# Nanobody swaps at the helical face of a ligase BRCT domain

The target is the BRCT domain of DNA ligase from *Ruminiclostridium cellulolyticum*. The site is mostly helical, with a strongly acidic stretch, some leucines on a neighboring helix, and loops around the rim.

Target sequence: QSEQIFENLNFVITGSVEQFKNRDELKDVIEEKGGKVTGAVTSKTNYLINNDNMSNSSKNKKAKELNISIITEAQFLEWLNNGVRPE

Starting nanobody (VHH): QVQLVETGGGLVQPGGSLRLSCTASGFSFSLLDMHWVRQAPGKGLEWLSSIINNGNRTSYADSVKGRFTISRDNAKNTLYLQMNSLQPDDTAVYFCARIVSKYDLLGKGYWGQGTQVTVSS

Predicted structure:
């Protein structure tokens, strides 16, 4: 069925989205490809998606504390369009 | 709101062909994978085919591989299924689908109303 390029990866989404219609649409894509979306950054989080990846938001600060990658929607779309599982 | 509208079904003789269309609205069609699923009388749902968002990769169930071709036109927000060499076992309601989770095909997802395909002499 669908490519499962995000299987066993945990995402948190914060901030606005520009390419997807809304955060729920982005969440749907992540889930269809095997990933999970949660509301808070924890040690289980693999990626925080935030188009303002330099902001001082509480989620960005938590991600930096836990050494969790903060990526933009553009980086996520590269993975999606190329069918590439992120590391 | 998400809408999916299937057309192109009908009555066809064994060995015949049909082309199904699905017009989509209310979501970013060009960013999402799309699927065809069917339900034969008295049976459960059967996944048939998937196509990724940009159209460059497709997959098929063994039951339809070589006979059915999925395609999409992102400029028209339209998904297609070309069905060749139809047999009576292909009789079903055919659904266009945007599936939210692979692990719960019967759970959250967006489905059209379906279009009836009947293959009989």
């Amino acid at each position: 069925q669908s490519e499962q390029i995000f299987e066993n990866l945990n995402f948190v989404i914060t901030g606005s989205v520009e390419q997807f219609k809304n955060r729920d649409e982005l969440k749907d894509v992540i889930e269809e490809k095997g990933g999970k979306v949660t509301g808070a950054v924890t040690s289980k989080t693999n990626y925080l998606i935030n188009n303002d990846n330099m902001s001082n938001s509480s989620k960005n600060k938590k991600a930096k504390e836990l050494n969790i990658s903060i990526i933009t929607e553009a980086q996520f779309l590269e993975w999606l369009n190329n069918g590439v599982r992120p590391e | 709101q998400v809408q999916l509208v299937e057309t192109g079904g009908g009555l066809v003789q064994p060995g015949g062909s049909l082309r199904l269309s699905c017009t989509a609205s209310g979501f970013s069609f060009s960013l999402l994978d799309m699927h065809w699923v069917r339900q034969a009388p008295g049976k459960g749902l059967e996944w048939l085919s998937s196509i990724i968002n940009n159209g460059n990769r497709t997959s098929y169930a063994d039951s339809v591989k070589g006979r059915f071709t999925i395609s999409r036109d992102n400029a028209k927000n339209t998904l297609y299924l070309q069905m060749n060499s139809l047999q009576p076992d292909d009789t079903a309601v055919y659904f266009c689908a945007r599936i939210v989770s692979k692990y719960d095909l019967l759970g959250k997802g967006y489905w059209g109303q379906g279009t009836q395909v009947t293959v009989s002499s």

All structures here are modeled, so read every effect on binding as a prediction rather than a measurement. Numbering runs sequentially along each chain, not by an antibody scheme.

At the start, the binder's CDR1 lies against target Glu25, Val29 and Lys33, CDR2 reaches Asn81 and Glu3, and CDR3 forms salt bridges to Asp28. Each trial modifies the parent sequence, meaning the best design so far, and is compared with it.

## 1. R57N and V100Y

With R57N in CDR2 and V100Y in CDR3, the nanobody is a poorer predicted binder. Asn57 gives up arginine's salt bridge to target Glu3. Tyr100 trades valine's backbone hydrogen bond with target Glu32 for a hydrogen bond to Asp28 and contact with Glu31 and Glu32. The pose shifts, and binder Arg98 gains a salt bridge to target Glu32 while binder His35 loses its bond there. The losses apparently outweigh the gains.

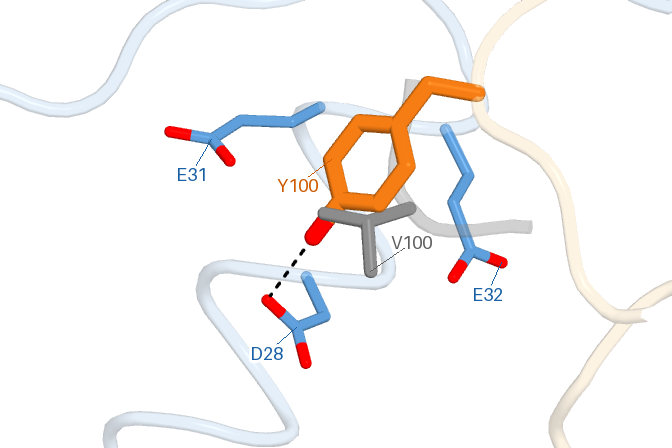
V100Y beside target Asp28, Glu31 and Glu32, with the old side chain gray, the new one orange and target residues blue. Only one of the repeated predictions is pictured each time, with dashes for its possible hydrogen bonds; some don't hold up in repeat predictions, and the text doesn't count them.

## 2. F27K and S28E

The CDR1 swaps F27K and S28E are predicted to be very damaging. Binder Phe27 only grazes the target, but Ser28 hydrogen-bonds to target Glu25, which a glutamate would probably repel. The variant has no reliable pose, so this is an inference from the parent.

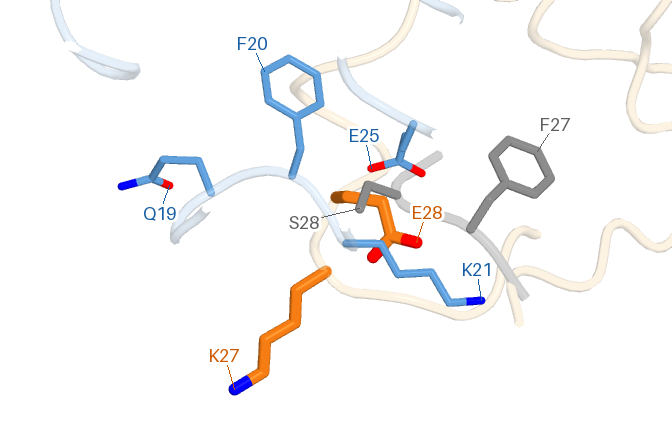
F27K and S28E near target Lys21 and Glu25.

## 3. D33N and N54P

D33N in CDR1 with N54P in CDR2 is expected to reduce affinity sharply. Binder Asp33 sits awkwardly near target Glu32 but forms a salt bridge with Lys33, and asparagine removes the attraction along with the repulsion. Proline cannot supply Asn54's hydrogen bond to the target Asn81 backbone. Either loss could explain why the placement becomes uncertain.

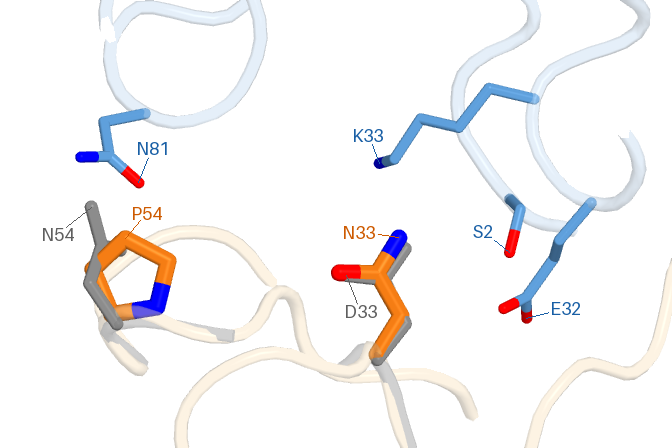
D33N and N54P overlaid on the parent's pose, with target Glu32, Lys33 and Asn81.

## 4. D33Q and R57S

Combining D33Q with R57S gives a far poorer predicted binder. Both new side chains are neutral, so neither can keep the parent's salt bridges to target Lys33 and Glu3. No dependable pose emerges, plausibly for that reason.

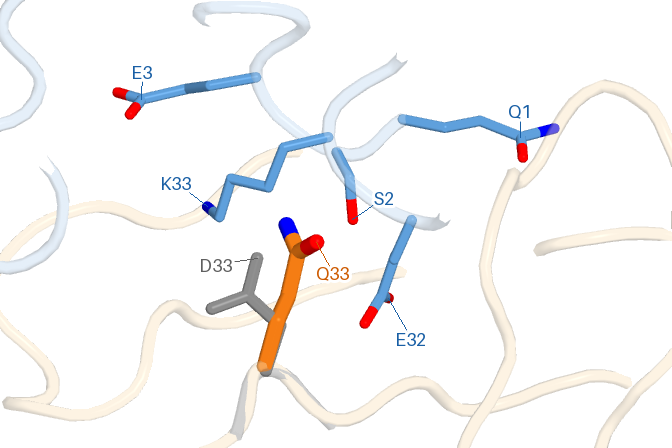
D33Q overlaid on the parent's pose, near target Glu3, Glu32 and Lys33.

## 5. N53D and S101I

N53D in CDR2 and S101I in CDR3 are together expected to hurt badly. In the parent, Asn53 hydrogen-bonds to target Asn81 and Ser101 just brushes target Glu32. Aspartate lacks the amide's donor group, and isoleucine puts a greasy branch beside acids. Either may matter, but the modeled complex is too uncertain to tell.

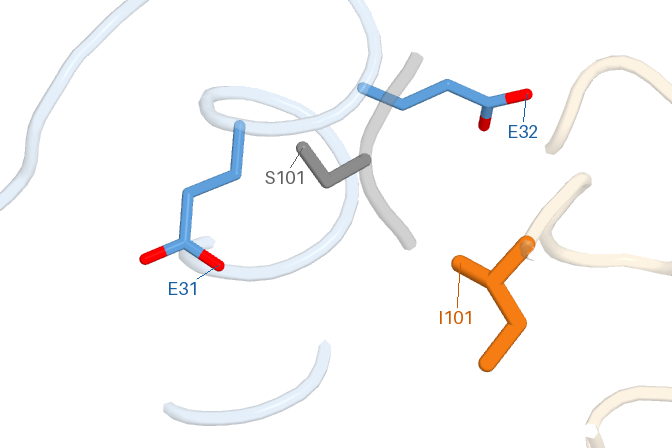
S101I placed in the parent's pose, beside target Glu31 and Glu32.

## 6. S28D and R98H

The pair S28D and R98H is predicted to be severely damaging. Asp28 on the binder brings negative charge to where serine bonds with target Glu25. Histidine, shorter than arginine and mostly neutral, is unlikely to keep the CDR3 salt bridge to target Asp28. Both seem ill suited to an acidic helix, and the pose is unresolved.

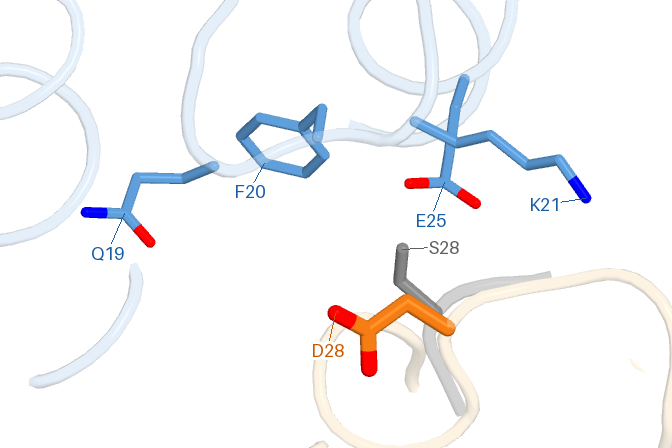
S28D placed in the parent's pose, near target Lys21 and Glu25.

## 7. L31N and V100R

Expected affinity falls steeply with L31N and V100R. Leu31 in CDR1 rests against target Gln19 and Phe20, and asparagine offers less nonpolar surface. Position 100 bonds to target Glu32 through its backbone, and an arginine there looks reasonable on charge alone. Without a trustworthy pose, the contacts cannot assign the blame.

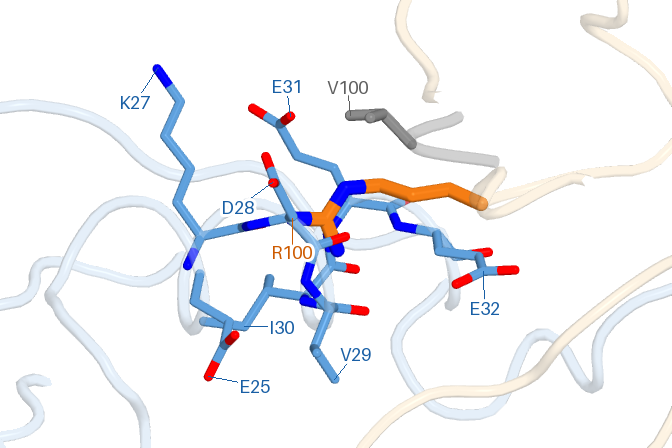
V100R overlaid on the parent's pose, along the target stretch containing Asp28, Glu31 and Glu32.

## 8. L31I and R57P

L31I plus R57P makes a much poorer predicted binder. Isoleucine changes the shape presented to target Phe20, while proline removes the salt bridge to target Glu3 and may distort CDR2. The variant settles into no clear orientation.

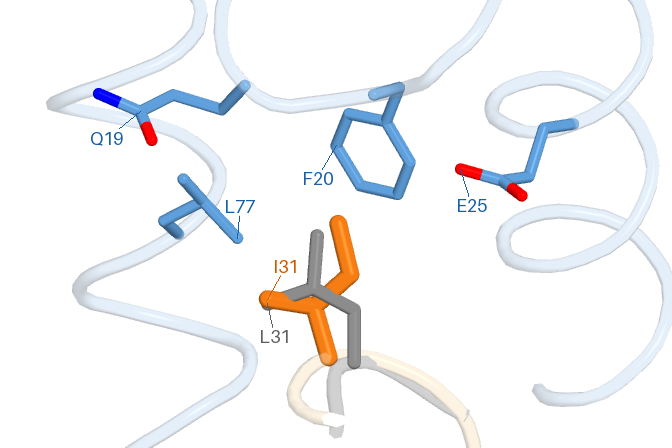
L31I among target Gln19, Phe20, Glu25 and Leu77.

## 9. D33N and N53F

Together, D33N and N53F are expected to hurt greatly. The binder loses the charge that pairs with target Lys33 and the amide that bonds to target Asn81, and its placement is unreliable. Neutralizing Asp33 is the thread shared with trials 3 and 4, which makes it the likelier cause.

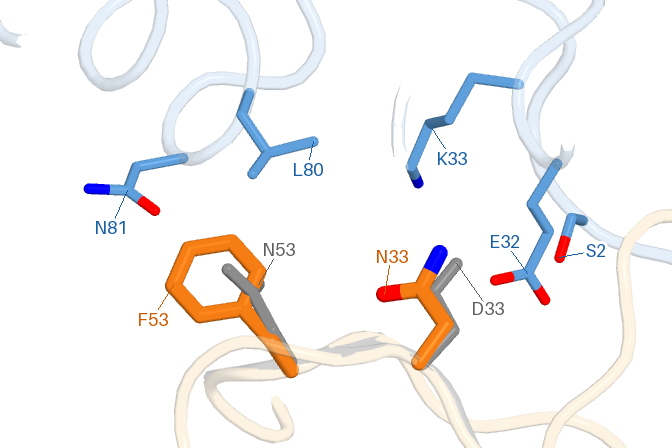
D33N and N53F set on the parent's pose, with target Glu32, Lys33, Leu80 and Asn81.

## 10. S28T and V100L

S28T with V100L is expected to enhance affinity, and this variant becomes the parent sequence. Threonine keeps serine's hydrogen bonds to target Glu25. Leu100 loses valine's backbone bond to target Glu32 but lies against Asp28 and Glu31. Binder Asp33 gains packing and a backbone hydrogen bond with target Glu32, while binder His35 lets go of it. Leucine's longer reach seems the likelier benefit, since even acidic residues offer carbon surface, though neither swap is tested alone.

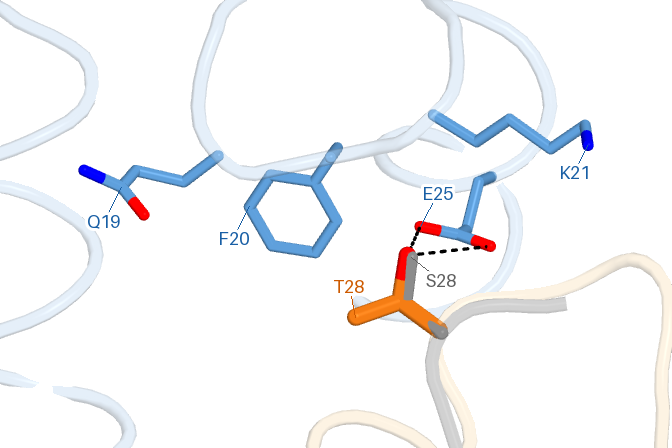
S28T near target Phe20, Lys21 and Glu25.

## 11. I99F and Y110N

The CDR3 swaps I99F and Y110N are predicted to be highly damaging. Binder Ile99 and Tyr110 make only glancing contact with target Glu32 and Asp28, respectively, so the contacts do not explain the loss of a defined pose. These residues may instead support the loop's shape.

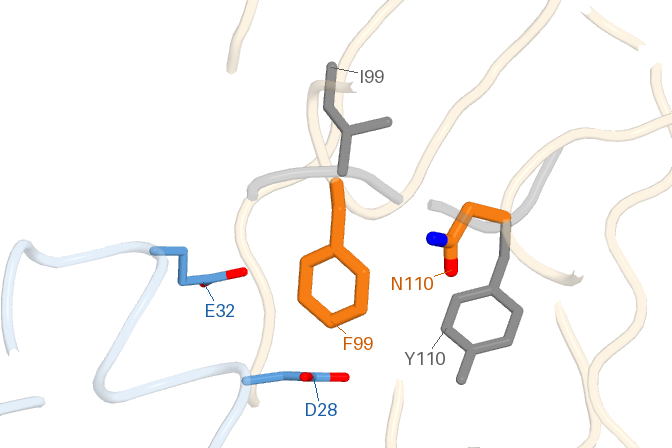
I99F and Y110N set on the parent's pose, with target Asp28 and Glu32.

## 12. R57K and Y110R

R57K and Y110R yield a poorer predicted binder. Arg57 only skims the target in this parent, whereas Lys57 forms a salt bridge with target Glu3. Arg110 finds no lasting partner in place of tyrosine's light contact with target Asp28. The pose shifts, restoring binder His35's bond to target Glu32 but undoing binder Asp33's close fit there and Leu100's contact with target Asp28. A new salt bridge apparently does not pay for the rearrangement.

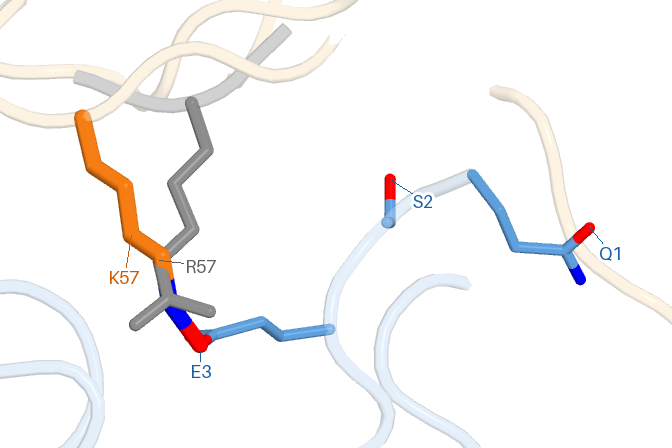
R57K beside target Gln1, Ser2 and Glu3.

## 13. I52Y and N53Y

Introducing I52Y and N53Y in CDR2 is expected to reduce affinity greatly. Both parent residues are marginal contacts, Ile52 near target Glu3 and Lys33, and Asn53 near target Leu80 and Asn81. Adjacent tyrosines may crowd the loop, although there is no convincing pose to confirm it.

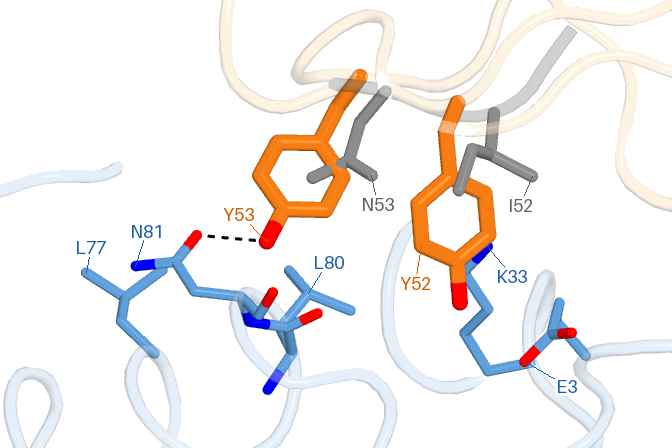
I52Y and N53Y with target Glu3, Lys33, Leu80 and Asn81.

## 14. N53F and N54Q

N53F and N54Q are predicted to be advantageous, and both enter the parent sequence. Where the asparagines now hardly reach the target, Phe53 leans on target Leu80 and the longer Gln54 hydrogen-bonds to the target Asn81 backbone. Binder Lys108 also settles against target Asp28. A nonpolar ring suits a leucine surface, and its acceptance here points further toward D33N as the problem in trial 9, though the backgrounds differ.

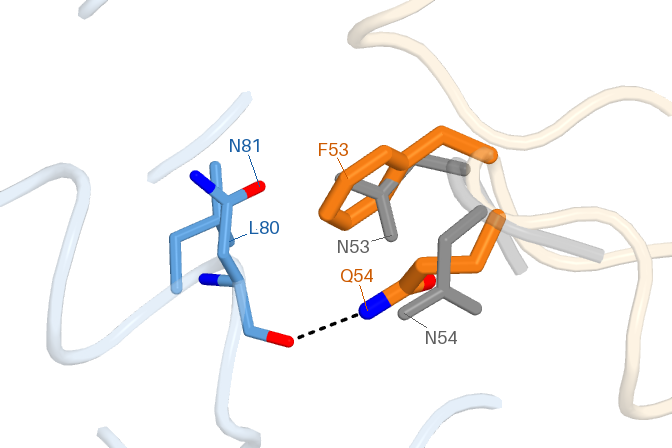
N53F and N54Q beside target Leu80 and Asn81.

## 15. T28S and I52E

T28S with I52E gives a better predicted binder, and both swaps are kept. The restored serine bonds to target Glu25 just as threonine does. Glu52 has no persistent target contact, where isoleucine grazes target Ser2 and Lys33, and binder Leu31 loses contact with target Leu77. These contacts do not explain the gain.

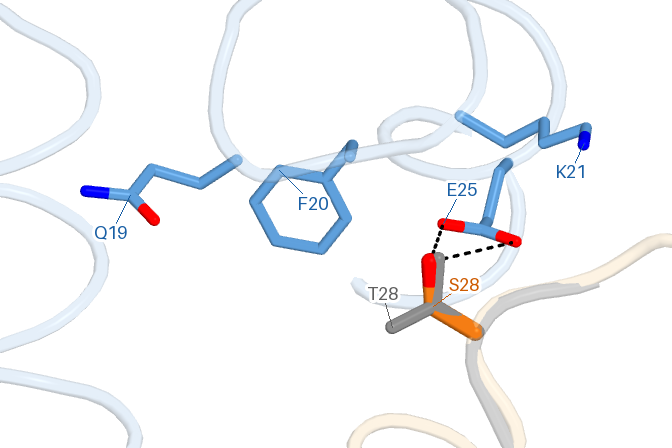
T28S near target Phe20, Lys21 and Glu25.

## 16. D33N and I99L

D33N paired with I99L is expected to hurt severely. Binder Ile99 scarcely meets the target, whereas Asp33 fits against target Glu32 and pairs with Lys33. Asparagine should ease repulsion from target Glu3 and Glu32, yet the pose becomes uncertain, suggesting again that the salt bridge matters more.

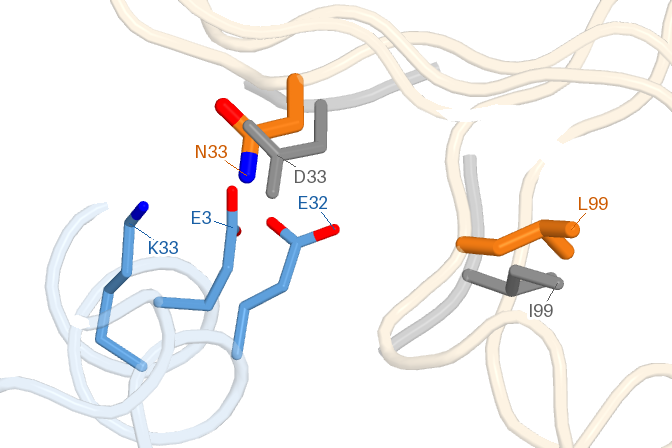
D33N and I99L with target Glu3, Glu32 and Lys33.

## What this target wants from a binder

The best design comes from trial 15. It differs from the start by I52E, N53F, N54Q and V100L, and is a far better predicted binder with a confidently modeled interface.

Final sequence: QVQLVETGGGLVQPGGSLRLSCTASGFSFSLLDMHWVRQAPGKGLEWLSSIEFQGNRTSYADSVKGRFTISRDNAKNTLYLQMNSLQPDDTAVYFCARILSKYDLLGKGYWGQGTQVTVSS

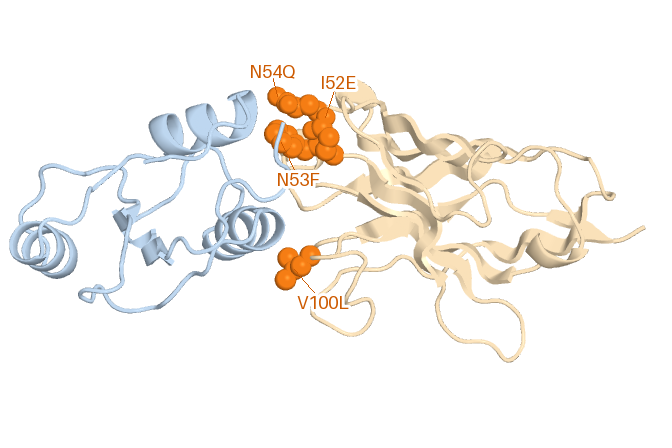
The final complex, with the target pale blue, the binder pale orange and side chains that differ from the start as orange spheres.

The predictions favor well-placed charges: binder Arg98 and Lys108 facing target Asp28, with the lysine also reaching target Asp24, and binder Asp33 facing target Lys33. Around these, they favor nonpolar side chains, with Leu31 on target Phe20, Leu32 on target Glu25 and Val29, Phe53 on target Leu80, and Leu100 on target Asp28 and Glu31. Serine or threonine at binder position 28 suits target Glu25, and glutamine at 54 reaches the target Asn81 backbone.

On the binder, the predictions disfavor neutralizing Asp33, an acid at 28, histidine at 98, prolines or paired tyrosines in CDR2, and the replacements tried at Leu31, Ile99 and Tyr110. Every trial pairs its swaps, so these assignments remain inferences. The most consistent is to keep Asp33, since every variant lacking it is a far poorer predicted binder.